Edits to a minibinder against a bacterial VOC domain-containing protein

The target is a VOC domain-containing protein from bacteria.

Target sequence: MLDHVSLTVADLARAEHFYDAIFAALDVPKVGSDHADAWIGYGERSDADHPERSYFSVRLGPAPDDAPRRHYCFKASTRAAVDAFWQAGVTHGGFDLGAPGLRHYHASYYAAFLFDPDGNRIEAVCHRADAG

Starting minibinder: GYDGMTIADVESELADLRHDLARFQRKIERLKASSENYSRMIYAYKIAVEETKEQIAELEQVLAEKRAAAQ

The predicted pose of the binder on its target:
């Protein structure tokens, strides 16, 4: 559905420290940086052979004070990856917004929530049944 | 949806939300007491507080409805 999204941060080095850690916890590769355009990217760039890929970029830019409820949710393949995402975030300049655990949305919705260092909301979710 | 939740499930979710509310409020106070400027994060947590209050109000309504139906 989404080919790519981007968000802005006030301090790219601080954000890179955070996003490198949380995407490593989710097994999401770092796929680019461009110091001239002040951005970093994670995930997989689409091309003609792989049109289904998606990626997430972080750009230096104005603080998003008019979008405090903006929310990005990443898929995690396991519940352990959700746990690792949260732990990596809170130890790399992020802020706890919801510890790993089941949510009421459906029986297998296992998620954690963080603010990044600029207050952007980041979630990771695993939908797999525990014994599955 | 809340339709598949039992009264006990709703009570448990309310307890978790009230715990989160208190935790976010304490975090705001810790950030205010810091020598560093956390005004952006304080604002972000204040929004989370308002959302948590909205969720509590919604689930309190759900709980009242489920209790009435169980009479």
């Amino acid at each position: 559905m989404l080919d790519h999204v981007s968000l802005t941060v006030a301090d790219l080095a601080r954000a890179e420290h955070f996003y490198d850690a949380i995407f490593a916890a989710l097994d999401v590769p770092k796929v680019g940086s461009d110091h001239a355009d002040a951005w970093i990217g994670y995930g997989e760039r689409s091309d003609a052979d792989h049109p289904e890929r998606s990626y997430f970029s972080v750009r230096l830019g104005p603080a998003p004070d008019d979008a405090p409820r903006r929310h990005y949710c990443f898929k995690a393949s396991t519940r352990a990856a959700v746990d690792a995402f949260w732990q990596a975030g809170v130890t790399h300049g992020g802020f706890d917004l919801g510890a790993p655990g089941l949510r009421h949305y459906h029986a297998s919705y296992y998620a954690a929530f963080l603010f990044d260092p600029d207050g952007n909301r980041i979630e990771a979710v695993c939908h797999r049944a525990d014994a599955g | 949806g809340y339709d598949g939740m039992t009264i006990a499930d709703v009570e448990s979710e309310l307890a978790d939300l009230r715990h989160d509310l208190a935790r976010f409020q304490r975090k705001i106070e810790r950030l205010k007491a810091s020598s560093e400027n956390y005004s952006r994060m304080i604002y972000a947590y204040k929004i989370a507080v308002e959302e948590t209050k909205e969720q509590i109000a919604e689930l309190e309504q759900v709980l009242a409805e489920k209790r009435a139906a169980a009479q």

All complexes described here are computed models, and all binding outcomes are predictions, not measurements.

If the binder takes on L31->F + M41->N, its engagement with the target is predicted to be severely impaired. In the starting design, M41 on helix 2 lies against the target's F95, F115 and G119, while L31 on helix 1 just grazes F95. The mutant cannot be placed reliably on the target. A polar amide probably suits this aromatic patch poorly, but either edit could be responsible.

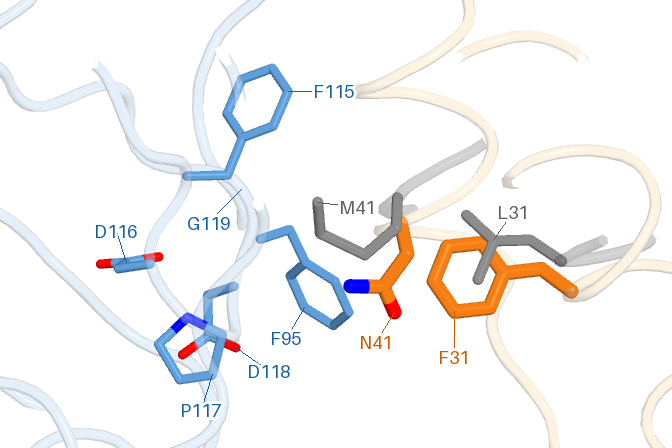
L31->F + M41->N near target F95, F115 and G119, with old side chains in gray, new ones in orange and target residues in blue. Dashes in these pictures mark polar contacts in a single prediction; the description keeps to bonds found in a majority of the models.

As a result of A44->D, predicted affinity decreases sharply. The alanine, on helix 2, rests its methyl group on target F115, and with aspartate no dependable complex emerges. The likely cost is stripping water from a charged group to press it against a nonpolar ring.

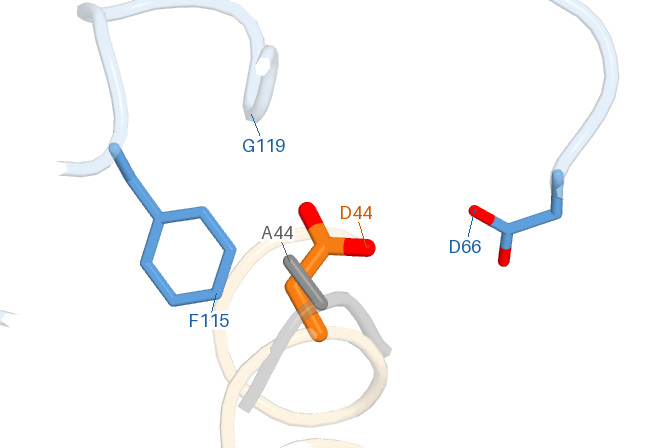
A44->D with target D66, F115 and G119.

The M41->F mutant is one to drop, as it is predicted to bind far worse. Phenylalanine keeps methionine's contacts and adds target P117 and D118, but the binder's Y38 leaves target F95 and its R40 leaves target A63. The rigid ring may displace its neighbors, so touching more residues need not mean fitting better.

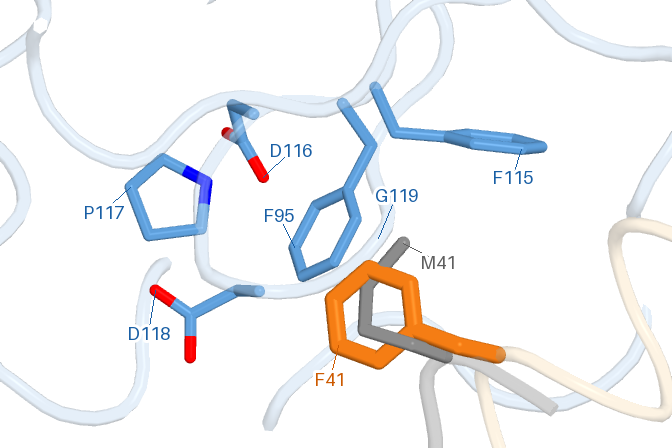
M41->F with target F95, F115 and D116 through G119.

Introduced into the starting binder, Y38->R + M41->I is a predicted improvement for binding. R38, in the binder's loop, lies against target F95 as the tyrosine did. I41 keeps F95 but gives up target F115 and G119, and binder Y43 gains a hydrogen bond to the backbone of target D65. The shorter, branched isoleucine may let helix 2 settle more favorably, though neither edit can be credited alone. Both are carried forward in the best design so far.

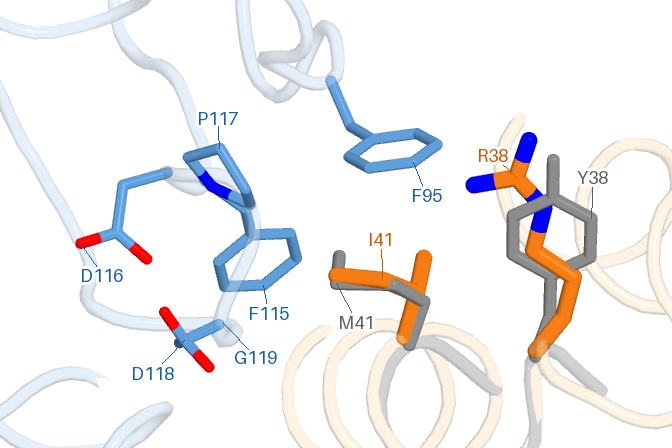
Y38->R + M41->I with target F95, F115 and D116 through G119.

Relative to the best design so far, R38->M + E51->D seems to leave modeled complex formation about the same, and neither edit is kept. Methionine maintains the contact with target F95. On helix 2, D51 retains the salt bridge to target R121 and adds one to target R69. Binder R40 also pairs with target D65, but binder Y43 loses its hydrogen bond and A44 its contact with target P68, so gains and losses may cancel.

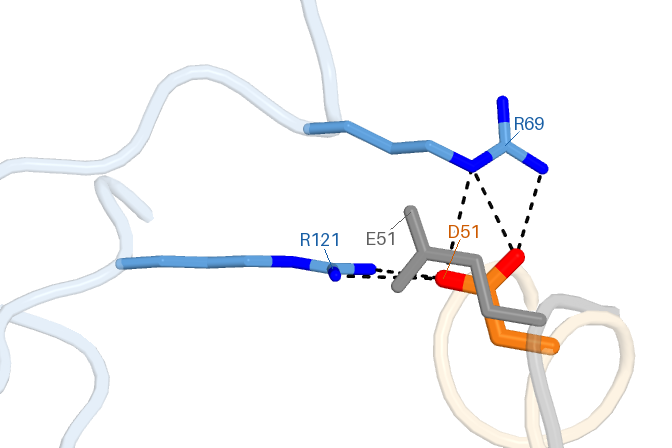
E51->D with target R69 and R121.

Introduced into the binder, R40->H + Y45->R gives a computed affinity that is badly compromised. Both sites are on helix 2, where R40 meets target A63 and D118, and Y45 covers target F95 and F115 while hydrogen bonding to the backbone of D96. The mutant has no trustworthy docked arrangement. Exchanging an aromatic ring for a charge over two phenylalanines is a plausible cause, although the histidine may contribute.

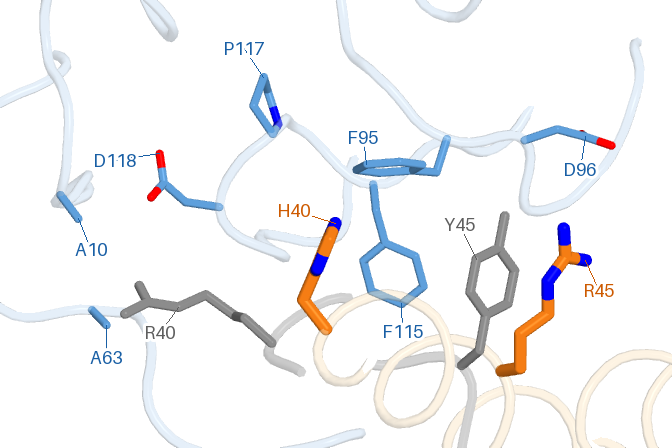
R40->H + Y45->R with target A63, F95, D96, F115 and D118.

If the binder takes on D9->L, its engagement with the target is expected to be preserved. Neither side chain at this helix 1 position makes a lasting contact with the target, which probably explains the indifference. D9 stays.

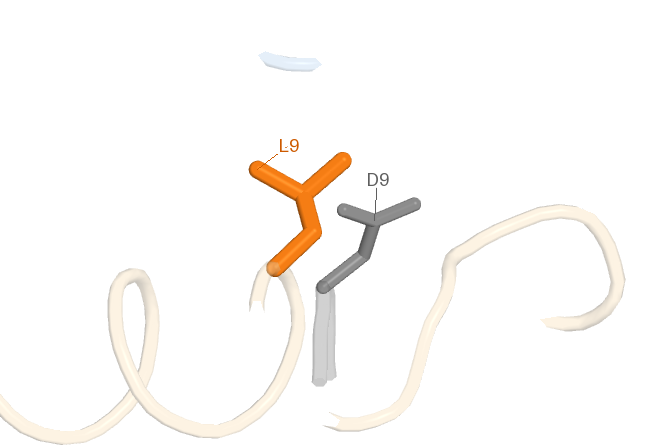
D9->L, with no target residue near enough to be drawn.

As a result of D9->E + R38->E, predicted affinity decreases. Binder position 9 remains out of contact, while position 38 loses target F95. New salt bridges from binder E51 and E54 to target R69 come with lost contacts at binder Y43, A44 and I47. Glutamate at 38 is the likelier cause, since it offers the ring less nonpolar surface than tyrosine, arginine or methionine, but it is not tested alone.

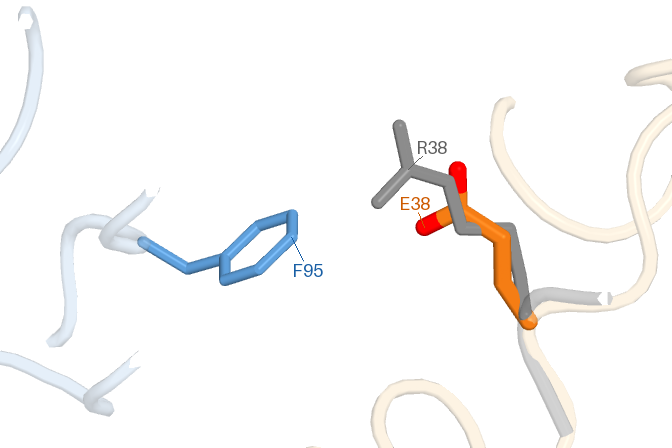
R38->E with target F95.

The I41->D mutant is set aside, with far weaker predicted binding. Isoleucine presents hydrocarbon to target F95, whereas aspartate leaves the binder without a convincing placement. This single edit supports the inference that position 41 needs a nonpolar side chain.

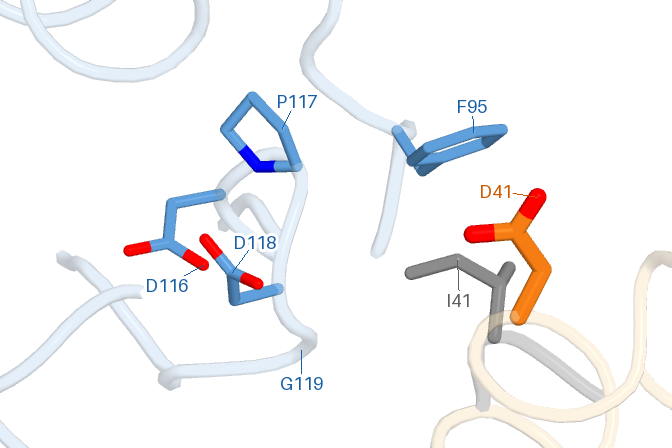
I41->D laid onto the earlier design's pose, with target F95 and D116 through G119.

Introduced into this binder, R23->V + I41->R is a major setback for predicted binding. It removes the helix 1 arginine that pairs with target D96 and puts a long, charged side chain where isoleucine meets target F95. The modeled complex is too uncertain to interpret, and either edit could do the damage.

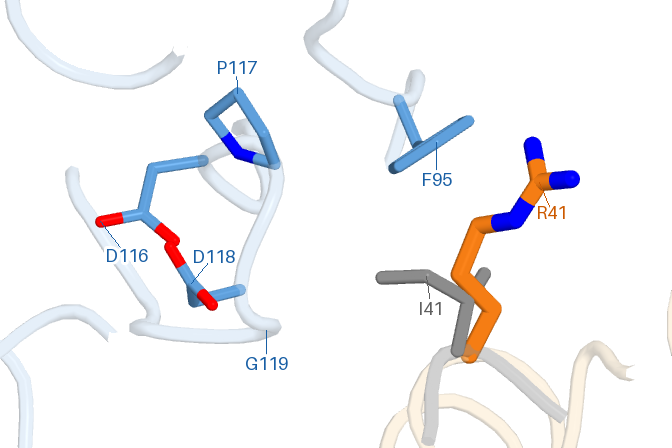
I41->R with target F95 and D116 through G119.

Relative to the best design so far, A44->L is predicted to disfavor complex formation. Leucine keeps alanine's contacts with target P68 and F115 and also reaches G119. However, binder Y43 loses target D65 and P68, and binder I47 loses target R69. The extra bulk seems to prop helix 2 away from the surface, though it costs less than aspartate did in the starting design.

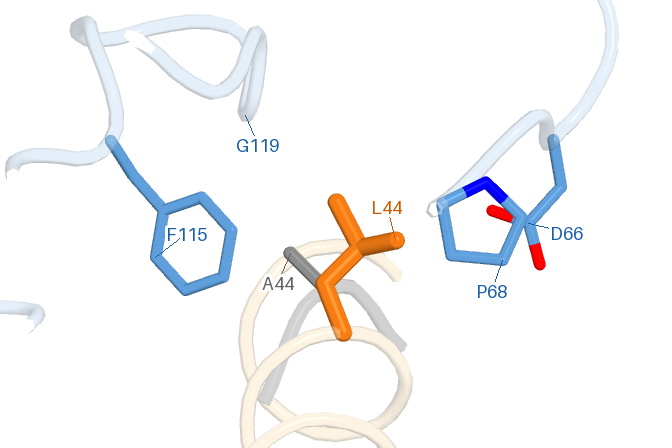
A44->L with target D66, P68, F115 and G119.

Introduced into the binder, L31->T gives a predicted affinity that is greatly reduced. The leucine's glancing contact with target F95 disappears, as do contacts made by binder M5, Y43 and A44, although binder K27 and E54 gain salt bridges. So faint a direct contact hardly explains the size of the effect. Leucine may support the binder's own fold, which threonine, more polar and less suited to helices, could unsettle.

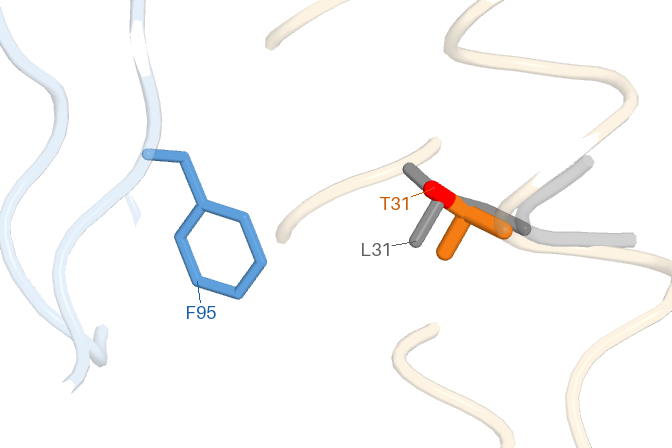
L31->T with target F95.

If the binder takes on E13->W, its engagement with the target is predicted to be enhanced. The glutamate on helix 1 touches and hydrogen bonds to target H104, whereas tryptophan spreads across both H104 and Y105 of that target loop. Binder D16 now supplies a hydrogen bond to H104, binder K27 pairs with target D96, and binder M5 loses its H104 contact. A broad indole plausibly suits the loop's aromatic rings. W13 joins the best design so far.

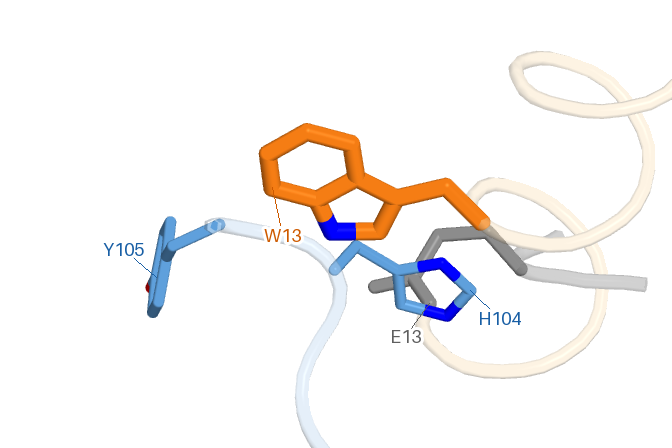
E13->W with target H104 and Y105.

After F24->Y, predicted affinity holds. Either ring on helix 1 sits against target L97, and tyrosine adds a hydrogen bond to that residue's backbone. The new bond may only repay the bonds to water that it replaces. F24 is retained.

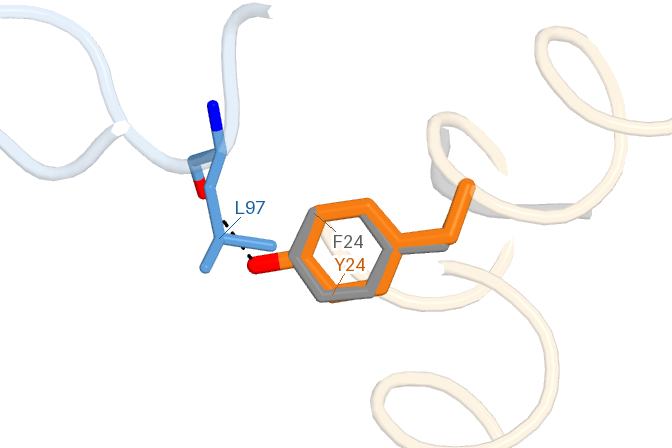
F24->Y with target L97.

The Y45->E mutant is discarded, since it is expected to bind far worse. Removing the tyrosine that spans target F95 and F115 and bonds to the D96 backbone leaves no well-defined complex. With the earlier mutant containing R45, this suggests that neither charge can stand in for the ring.

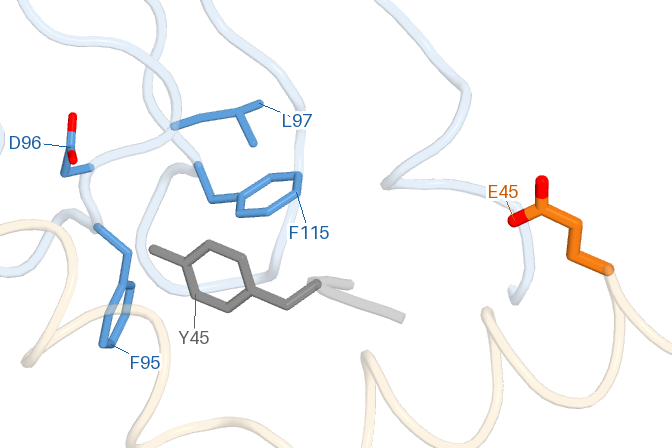
Y45->E laid onto the earlier design's pose, with target F95, D96, L97 and F115.

Introduced into this binder, W13->N + R40->V is a setback for modeled binding. Asparagine still touches target H104 but no longer reaches Y105. Valine stays against target D118 but lacks arginine's hydrogen bond to the backbone of target P64. Both sites may benefit from a longer reach, though their shares of the loss cannot be separated.

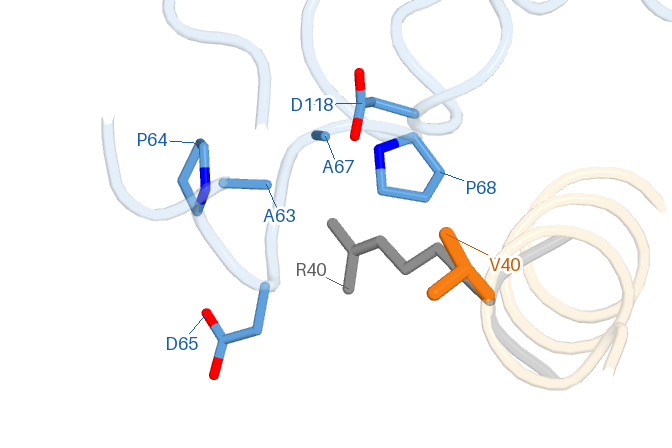
R40->V with target A63, P64, D65 and D118.

Relative to the best design so far, S12->H seems to leave predicted complex formation unaffected. Serine on helix 1 only brushes target H104, and histidine makes fuller contact. This may add little because binder W13 and D16 already engage that residue. The edit is not kept.

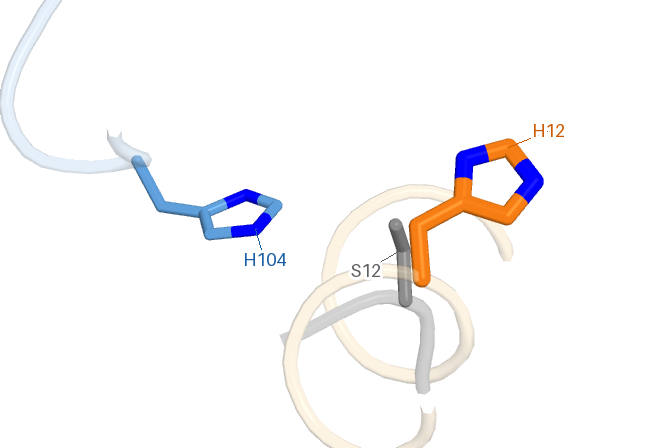
S12->H with target H104.

Introduced into the binder, K27->Y gives a computed affinity that is improved. The helix 1 lysine lies against target D96 and forms a salt bridge with it, while tyrosine keeps the contact and makes a hydrogen bond instead. With binder R23 already supplying a countercharge, a rigid hydrogen bond donor may serve better than another flexible cation. Y27 is carried forward.

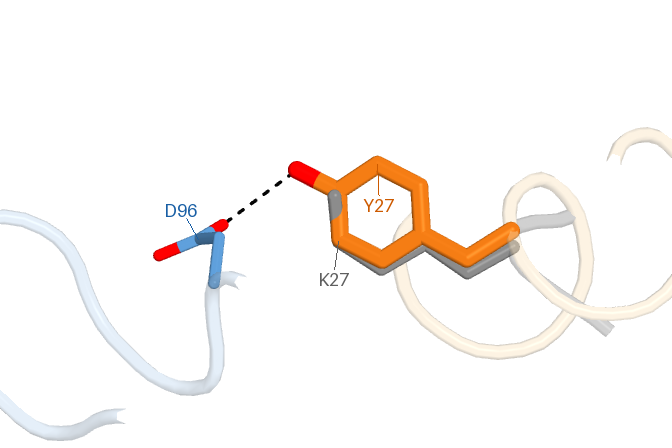
K27->Y with target D96.

The best design overall carries E13->W + K27->Y + Y38->R + M41->I. It is predicted to bind far better than the starting design, and its interface is modeled with confidence.

Final sequence: GYDGMTIADVESWLADLRHDLARFQRYIERLKASSENRSRIIYAYKIAVEETKEQIAELEQVLAEKRAAAQ

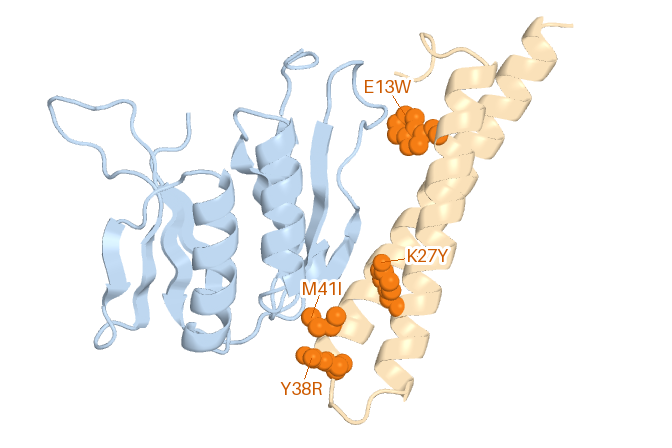
The whole final complex, with the target in pale blue, the binder in pale orange and the side chains that differ from the start as orange spheres.

The predictions favor a binder that covers the target's F95 and F115 with closely fitted nonpolar groups: a tyrosine ring at 45, a medium-sized aliphatic side chain such as isoleucine at 41, and a small alanine at 44. Nearby, they favor leucine at binder position 31 and a side chain able to lie against target F95 at 38, where arginine and methionine both appear acceptable. On helix 1, they favor tryptophan at 13 for target H104 and Y105, tyrosine at 27 for target D96, and either phenylalanine or tyrosine at 24 for target L97.

Around these, the modeled interface joins binder D16 to target H104, R23 to target D96, R40 to the target backbone at P64 and D118, Y43 and I47 to target P68, and E51 to target R121, though no mutant isolates their contributions. The predictions argue against charge at binder positions 41, 44 and 45, extra bulk at 41 and 44, threonine at 31 and probably an acid at 38. They give little reason to add a contact at the expense of its neighbors' fit.